# Editing a nanobody against *Deinococcus* PqqD

The target was the pyrroloquinoline quinone biosynthesis peptide chaperone PqqD from *Deinococcus*.

Target sequence: MTLRLYRGARLRYDRTRDQHVLLRAEEVTELNATAHEILSLCDGRTQAALVDELRSRYPQADPDDLAADVAEFLAEAHASQWVQRDGSGQDGAERAEPEQEGAGQDVTGHDGVGA

Starting nanobody, numbered sequentially along the chain: QVQLQESGGGLVMTGGSLRLSCAVSGRTFLLNPVAWFRQAPGKEREFVSGMNLDTGSTYSADSVKDRFTISRDKTKNTVYLQMNSLKPEDTAVYYCAADTSGRSGREAFERGMDYWGQGTQVTVSS

The predicted pose of the binder on its target:
Amino acid sequence: MTLRLYRGARLRYDRTRDQHVLLRAEEVTELNATAHEILSLCDGRTQAALVDELRSRYPQADPDDLAADVAEFLAEAHASQWVQRDGSGQDGAERAEPEQEGAGQDVTGHDGVGA
Amino acid sequence: QVQLQESGGGLVMTGGSLRLSCAVSGRTFLLNPVAWFRQAPGKEREFVSGMNLDTGSTYSADSVKDRFTISRDKTKNTVYLQMNSLKPEDTAVYYCAADTSGRSGREAFERGMDYWGQGTQVTVSS
Repeated sequence: MTLRLYRGARLRYDRTRDQHVLLRAEEVTELNATAHEILSLCDGRTQAALVDELRSRYPQADPDDLAADVAEFLAEAHASQWVQRDGSGQDGAERAEPEQEGAGQDVTGHDGVGA
Repeated sequence: QVQLQESGGGLVMTGGSLRLSCAVSGRTFLLNPVAWFRQAPGKEREFVSGMNLDTGSTYSADSVKDRFTISRDKTKNTVYLQMNSLKPEDTAVYYCAADTSGRSGREAFERGMDYWGQGTQVTVSS
């Protein structure tokens, strides 16, 4: 089972509100920072992989508590049509692309902390 | 499993001030936002003031927005409600509440909060 945003849903930073938002079906939902981080990790990975990534980012959090909180959030997000689960059995991530020269990811470390 | 413990309630004269505290413990990875509600005798529980913990944005009911201020001490995992210019109609049990749905803004306070403290009594005498 892999996780993706619900079809047509998008994450954006709303500069007017100084807030991360989920855009879905003409609706704008304001997200707290943790919710935005979890939804950003719904990129075709499994829930286990998503939890592992968050555990590596938050090593001081109790790992079982973190996993439980994420599971509850994702269940609610699925019920709200923010996230969809792809149960086709295709886990995707077959091969990494070959290495490329121009590092096109100069937008890193942006945590969305307003200031 | 979030636990909220209110403190700071008591008896105060009209025009006085109190500061309520809400100590937060337990599973807090997704805990946001936090709010204060109150319930006066014979009335329904009502929203008082709330805060998005990641941005610091605050919201208050019109009846209190000039007198009550919600704030946070990040180092103590504690949220406060500073209540100034208290009136007899502010007499109520005050509850701390928190949400874990991932929403922020006023809408999060209106949906119904996931976790509640046991409340602290505030009594404003004339």

All structures and outcomes described here were computed as predictions, and none was verified by measurement.

## Design 1

Ser57→Thr in CDR2 and Arg103→Tyr in CDR3 together increased predicted affinity over the starting nanobody. Position 57 made no steady target contact with either side chain, and Tyr103 lay against target Thr29 and Trp82, as the arginine had. Nearby, binder Ser101 gained a hydrogen bond to target Glu76, and binder Ser104 met target Leu31. A better-seated CDR3 may explain the gain, although neither edit could be credited alone. Both were carried forward in the running best.

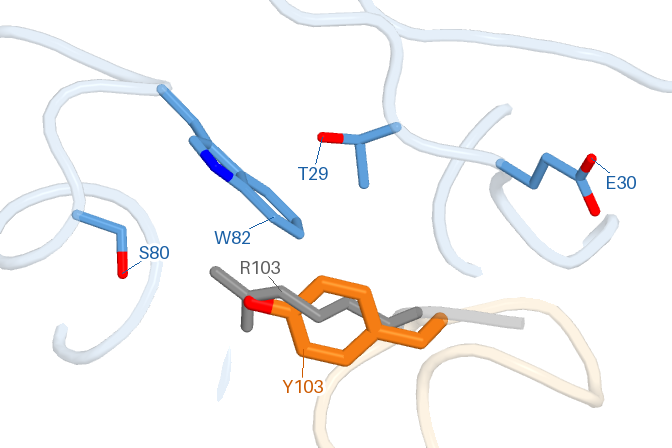
Arg103→Tyr, with the old side chain in gray, the new one in orange, and target Thr29, Glu30, Ser80 and Trp82 in blue. Throughout, dashed lines are the polar contacts of just the one model drawn; some don't hold up in repeat predictions, and the text doesn't count them.

## Design 2

With Leu30→Ile in CDR1, predicted affinity increased. Leucine had touched target Thr34, Ile38, Asp69 and Phe73; isoleucine gave up the first two and added Glu72. The pose shifted, and binder Thr100 and Tyr115 both formed hydrogen bonds to target Glu72. Binder Arg27 also bonded to the backbone of target Ala68, while binder Ser101 lost its bond.

Isoleucine branches closer to the backbone than leucine, and this shape probably let the loops settle differently against the target helix bearing Glu72. This design became the running best.

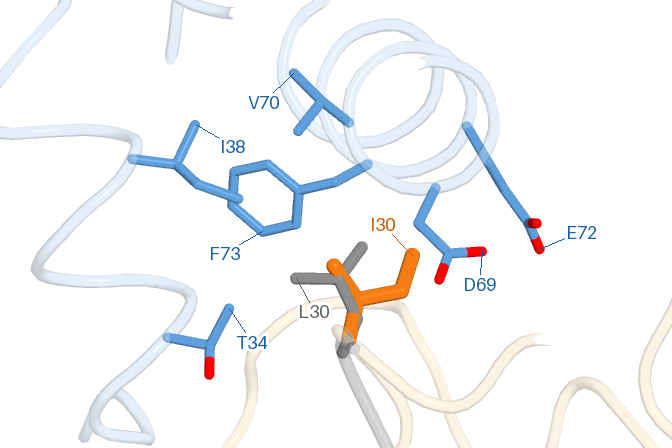
Leu30→Ile among target Thr34, Ile38, Asp69, Glu72 and Phe73.

## Design 3

Pairing Thr100→Arg with Tyr103→Arg in CDR3 decreased predicted affinity. Arg100 replaced threonine's hydrogen bond to target Glu72 with salt bridges to target Asp69 and Glu72. Arg103 still rested on target Thr29 and Trp82 but lacked the backbone hydrogen bond that Tyr103 had made to target Asn32. The binder also moved, costing its Arg27 and Ile30 some helix contacts, which the new salt bridges apparently did not repay. Design 2 remained the running best.

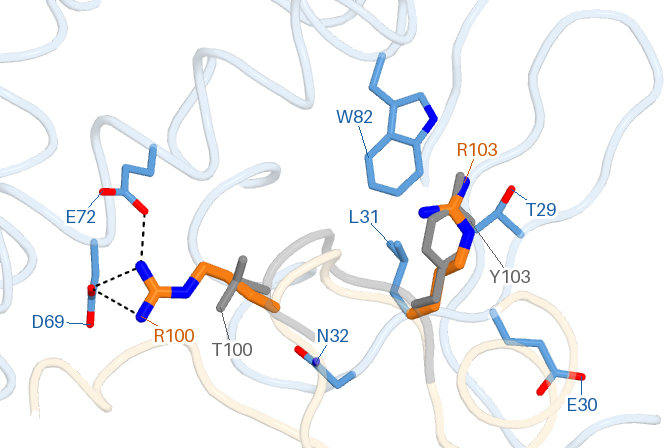
Thr100→Arg and Tyr103→Arg with target Thr29, Asn32, Asp69, Glu72 and Trp82.

## Design 4

Thr100→Arg alone caused a large decrease in predicted affinity. A salt bridge to target Glu72 replaced the hydrogen bond, and binder Arg111 gained another with target Glu76. In the shifted pose, however, binder Ile30 left target Glu72, and binder Arg27 and Tyr103 lost hydrogen bonds. Arginine's charge suited this acidic helix, but its length probably did not. The milder loss in Design 3 suggested that Arg103 had softened the damage there. The edit was discarded.

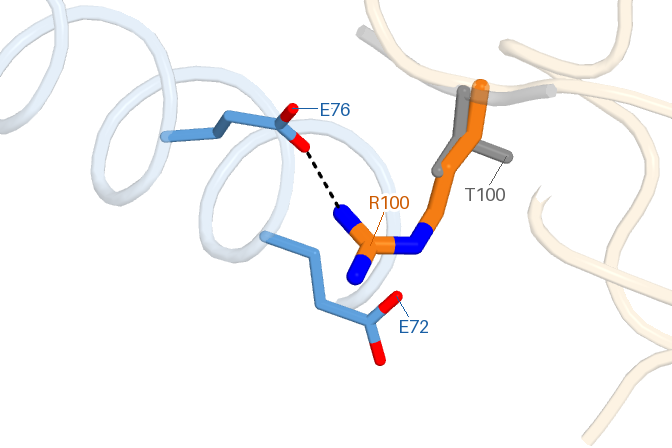
Thr100→Arg beside target Glu72 and Glu76.

## Design 5

After Ile30→Pro in CDR1 and Ser104→Thr in CDR3, predicted affinity decreased sharply. Proline gave up isoleucine's contacts with target Asp69, Glu72 and Phe73 and merely grazed target Thr34. Thr104 preserved the backbone pairing with target Glu30 but lost serine's additional hydrogen bond to it. As the pose changed, binder Thr28 and Asn52 gained contacts while Arg27 lost some. Proline's rigid backbone may have distorted CDR1, though its effect was not isolated. Neither edit was kept.

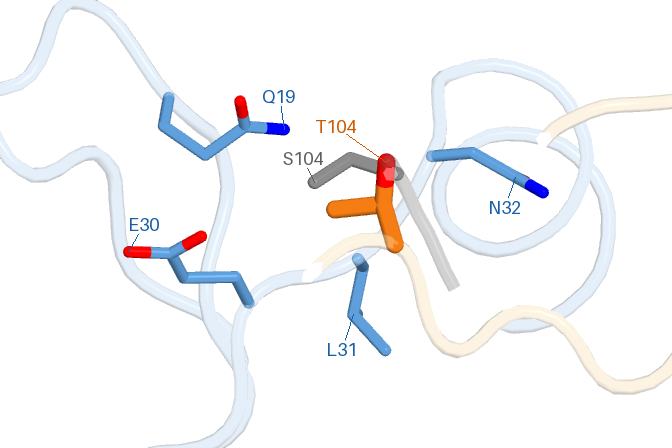
Ser104→Thr with target Gln19, Glu30, Leu31 and Asn32.

## Design 6

The CDR1 edit Gly26→Asn greatly decreased predicted affinity. Glycine had made no steady target contact, and the variant could not be placed reliably, so contacts did not explain the result. Glycine permits backbone angles that are difficult for other residues, and the loop may have needed that freedom next to binder Arg27. Gly26 was retained.

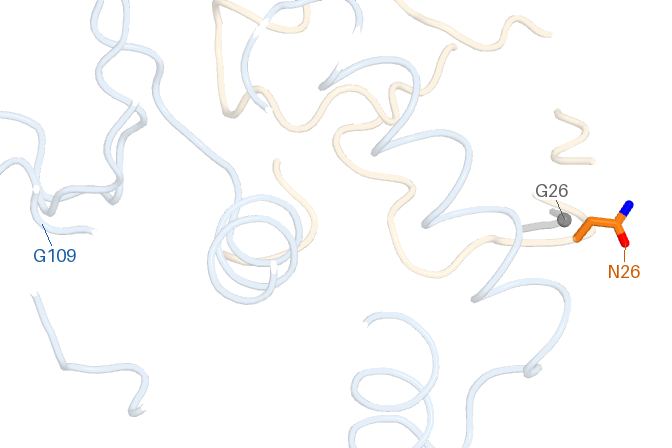
Gly26→Asn shown with target Gly109.

## Design 7

Ile30→Arg in CDR1 produced a steep decrease in predicted affinity. Arginine kept isoleucine's packing partners, bonded to the backbone of target Asp69, and formed salt bridges with target Asp69, Glu72 and Glu76. Meanwhile, binder Thr100 and Tyr115 lost their hydrogen bonds to target Glu72, and binder Tyr103 lost its backbone bond.

The arginine may have competed for a glutamate that was already well paired. Burying charged groups also strips them of water, a cost that salt bridges do not always recover. The running best kept Ile30.

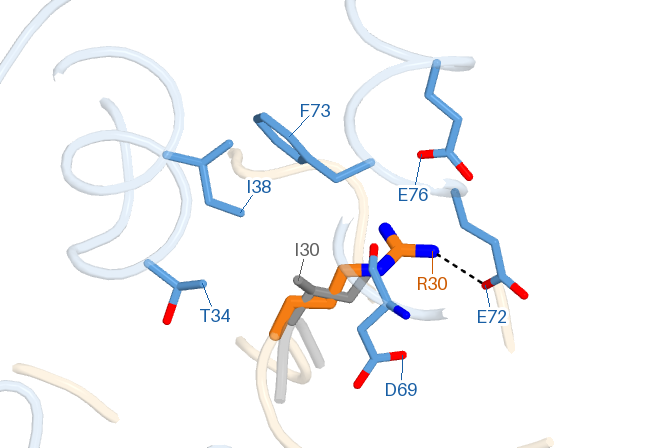
Ile30→Arg among target Asp69, Glu72, Phe73 and Glu76.

## Design 8

With Tyr103→Trp in CDR3, predicted affinity decreased markedly. Tyrosine had lain against target Thr29 and Trp82, whereas the tryptophan variant had no dependable pose. Since both tyrosine and arginine fitted here, the broad, rigid indole may have been the wrong shape for the site. The edit was dropped.

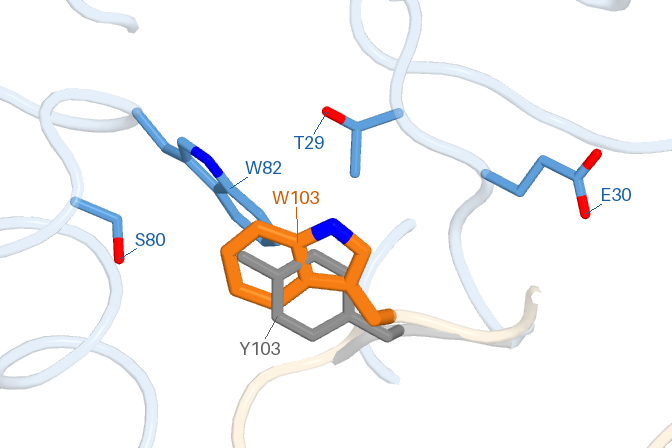
Tyr103→Trp near target Thr29, Glu30, Ser80 and Trp82.

## Design 9

Combining Asn32→Leu in CDR1 with Tyr115→Phe in CDR3 strongly decreased predicted affinity. Binder Asn32 had touched the target's own Asn32 and made a backbone hydrogen bond to it, while binder Tyr115 had bonded to target Glu72. The variant's placement was too uncertain to assign new contacts. Both edits removed polar groups facing polar partners, so either could have been responsible. Neither was carried forward.

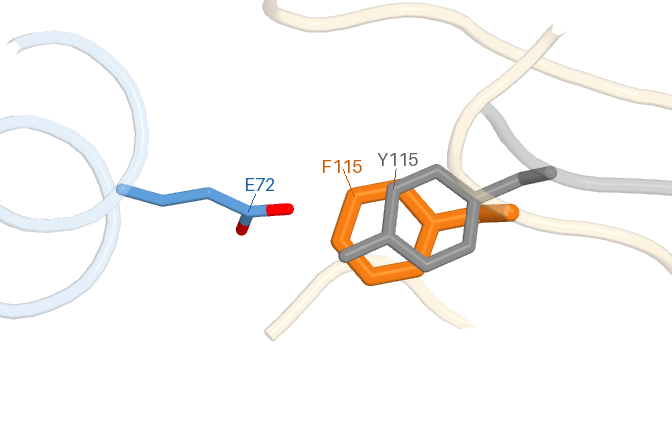
Tyr115→Phe beside target Glu72.

## Design 10

Arg27→Phe in CDR1 and Ser101→Trp in CDR3 led to a large decrease in predicted affinity, and no reliable complex emerged. Phenylalanine could not reproduce arginine's salt bridges to target Asp69 and Glu72. Serine had only brushed target Phe73, Glu76 and Trp82, but light contact need not mean room for tryptophan. Lost charge and added bulk were both plausible causes, and the pair was set aside.

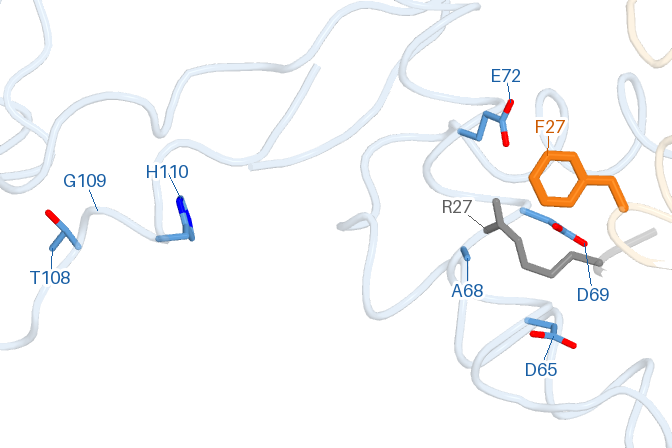
Arg27→Phe with target Asp65, Ala68, Asp69 and Glu72.

## Design 11

When Arg27→Gln and Ile30→Leu were made in CDR1, predicted affinity decreased substantially. Neutral glutamine still touched target Asp65 and Asp69 but lost the salt bridges and the bond to target Ala68. Leucine returned to target Thr34 and Ile38, the pose shifted, and binder Phe29, Thr100 and Tyr103 lost hydrogen bonds. Design 2 had already favored isoleucine, and removing the charge probably added to the cost. The running best was unchanged.

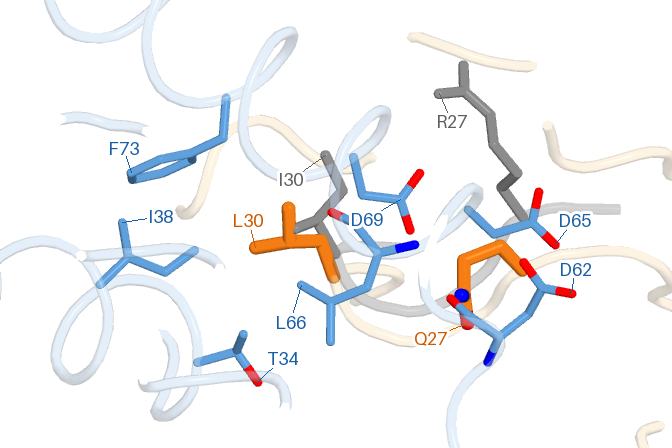
Arg27→Gln and Ile30→Leu with target Thr34, Ile38, Asp65, Asp69 and Phe73.

## Design 12

The CDR1 pair Ile30→Leu and Asn32→Gln sharply decreased predicted affinity. Leucine again exchanged target Glu72 for Thr34 and Ile38, and binder Thr100 and Tyr115 lost contacts with that glutamate as the pose moved. Gln32 still touched target Asn32, but neither it nor binder Tyr103 made the earlier backbone bond there. Two conservative edits thus seemed to loosen both the helix and loop contacts. Both were rejected.

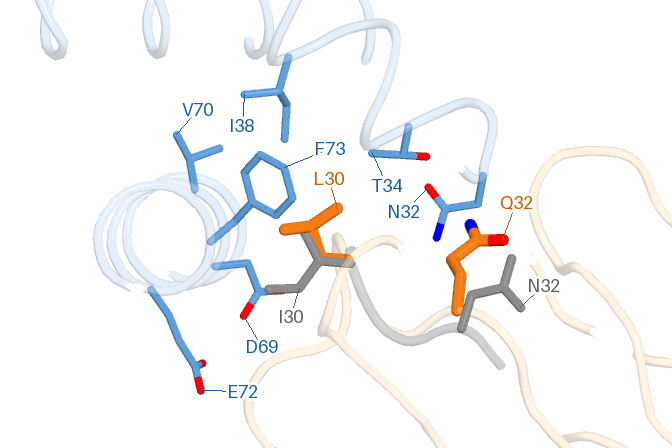
Ile30→Leu and Asn32→Gln with target Asn32, Thr34, Ile38, Asp69, Glu72 and Phe73.

## Design 13

Phe29→Asn in CDR1 and Gly102→Asn in CDR3 decreased predicted affinity by a wide margin, leaving the pose unresolved. Phenylalanine had nestled among target Thr34, Tyr58, Leu66 and Asp69, a partly hydrophobic site that a small amide would probably fill poorly. Gly102 had paired backbone to backbone with target Asn32, an approach that a side chain might obstruct. The two effects could not be separated, and neither edit was kept.

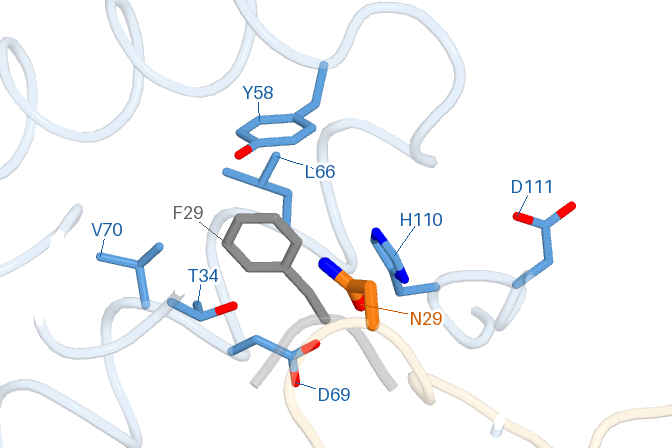
Phe29→Asn, with the variant laid onto the earlier design's pose, among target Thr34, Tyr58, Leu66 and Asp69.

## Design 14

With Asn32→Gly in CDR1 and Gly102→Ile in CDR3, predicted affinity decreased greatly. Both original residues had hydrogen-bonded to target Asn32, and the variant had no trustworthy placement. Removing a side chain on one side of that residue while adding a branched one on another may have spoiled a close fit. Both edits were discarded.

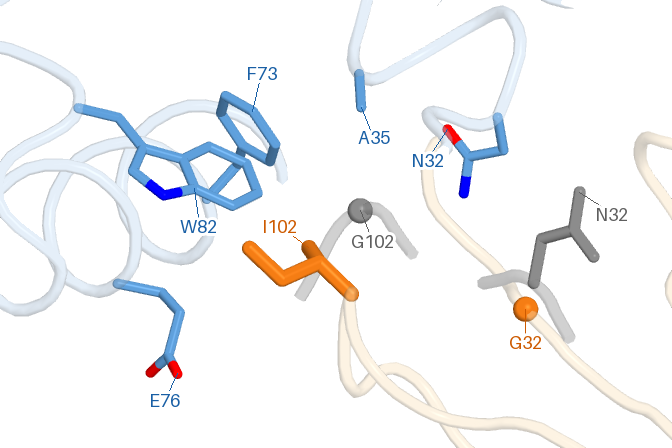
Asn32→Gly and Gly102→Ile with target Asn32, Ala35, Phe73, Glu76 and Trp82.

## Design 15

Asp54→Arg in CDR2 and Ser104→Arg in CDR3 brought a large decrease in predicted affinity. Aspartate had hydrogen-bonded to the backbone of target Ala33, and serine had bonded to target Glu30 while touching Leu31 and Asn32 beside it. The variant could not be positioned with confidence. Long cationic side chains were probably poor substitutes at such close quarters, though either might have caused the loss. Asp54 and Ser104 stayed.

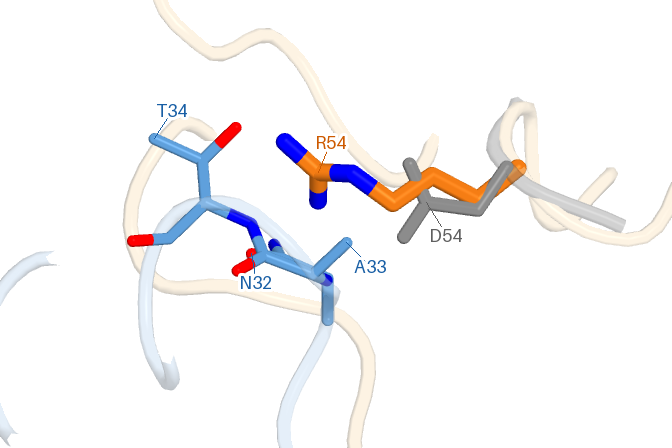
Asp54→Arg, with the variant laid onto the earlier design's pose, beside target Asn32, Ala33 and Thr34.

## Design 16

After Gly26→Ile in CDR1 and Tyr115→Phe in CDR3, predicted affinity decreased steeply, and the pose was uncertain. Gly26 had lacked a steady target partner, so its replacement may have strained the loop, as proposed for Design 6. Phe115 lacked the hydroxyl that had bonded to target Glu72, but the cost of that edit alone remained unknown. Neither edit was adopted.

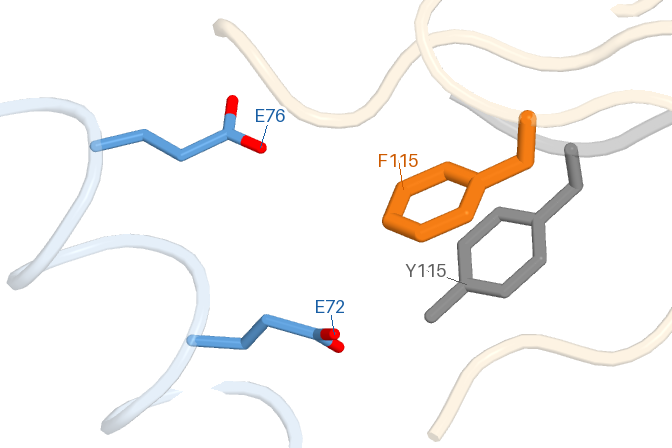
Tyr115→Phe with target Glu72 and Glu76.

## Design 17

Thr28→His in CDR1 strongly decreased predicted affinity. Threonine had only skimmed the target, whereas histidine pressed against target Asp69 and hydrogen-bonded to target Glu72. The pose changed, giving binder Phe29 and Ile30 new contacts but drawing binder Arg27 away from target Asp65 and Ala68. The local gains apparently came at the expense of a better overall arrangement, and the running best kept Thr28.

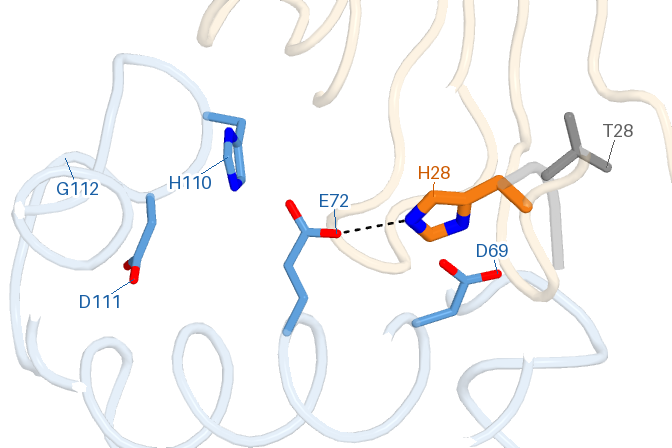
Thr28→His near target Asp69, Glu72, His110, Asp111 and Gly112.

## Design 18

Asp99→Ser and Tyr103→Arg in CDR3 increased predicted affinity over the running best, still Design 2. Position 99 had no steady target contact before or after. Arg103 kept the contacts with target Thr29 and Trp82 but lost the backbone bond to target Asn32. Binder Phe29 gained a backbone bond to target Thr34 and reached target Leu54, and binder Thr100 settled against target Glu72. Binder Arg27 and Ser104 each gave up a hydrogen bond.

These mixed changes did not clearly explain the gain. Removing the aspartate and adding an arginine made the binder more positive, which may have suited the acidic target surface, but neither edit was tested alone. Both were kept.

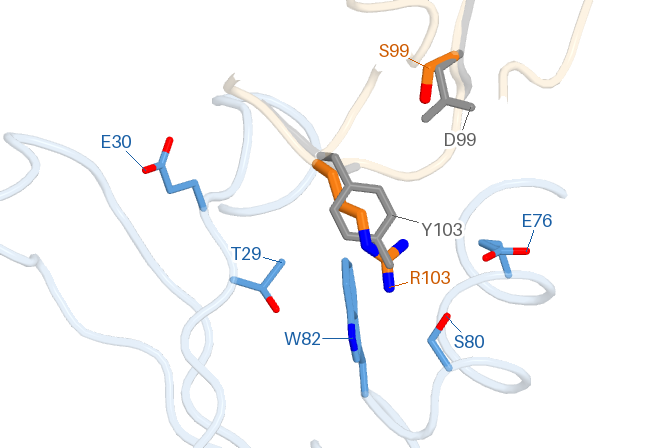
Asp99→Ser and Tyr103→Arg with target Thr29, Glu30, Glu76, Ser80 and Trp82.

## The overall best design

Design 18 was the best overall, with a large increase in predicted affinity over the start. It carried Leu30→Ile, Ser57→Thr and Asp99→Ser, while position 103 had returned to arginine.

Final sequence: QVQLQESGGGLVMTGGSLRLSCAVSGRTFILNPVAWFRQAPGKEREFVSGMNLDTGTTYSADSVKDRFTISRDKTKNTVYLQMNSLKPEDTAVYYCAASTSGRSGREAFERGMDYWGQGTQVTVSS

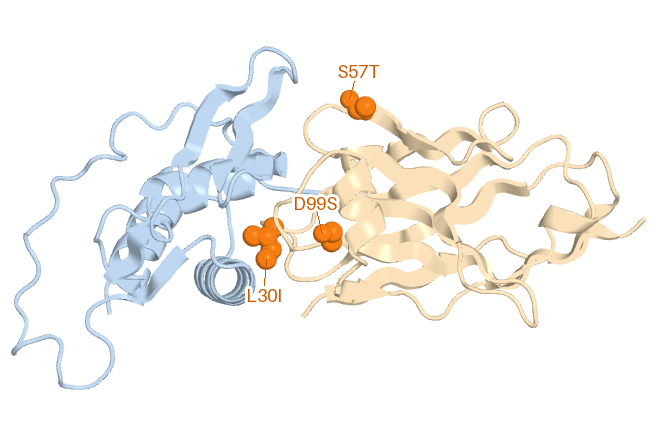
The whole final complex, with the target in pale blue, the binder in pale orange, and the changed side chains Ile30, Thr57 and Ser99 as orange spheres.

## What this target wants from a binder

Along the target's acidic helix, the predictions favored a positive Arg27 on the binder to pair with target Asp69 and Glu72, and an aromatic Phe29 against target Leu54, Tyr58 and Leu66. At binder position 30, β-branched isoleucine outperformed leucine and arginine. It went with a pose in which the hydroxyl-bearing binder residues Thr100 and Tyr115 both bonded to target Glu72.

Along target Glu30 to Ala33, the predictions favored compact binder residues making hydrogen bonds that involve the backbone: Asn32, Asp54, Gly102 and Ser104. These were changed only in paired edits, so their individual importance was less certain. Binder position 103 accepted arginine or tyrosine against target Thr29 and Trp82, and the best combination joined Arg103 with a neutral Ser99.

The predictions argued against replacing binder Gly26 and against histidine at 28, arginine at 30 or 100, and tryptophan at 103. Extra salt bridges repeatedly accompanied lower predicted affinity when existing hydrogen bonds were lost, so the favored binder was one that kept both CDR1 and CDR3 seated.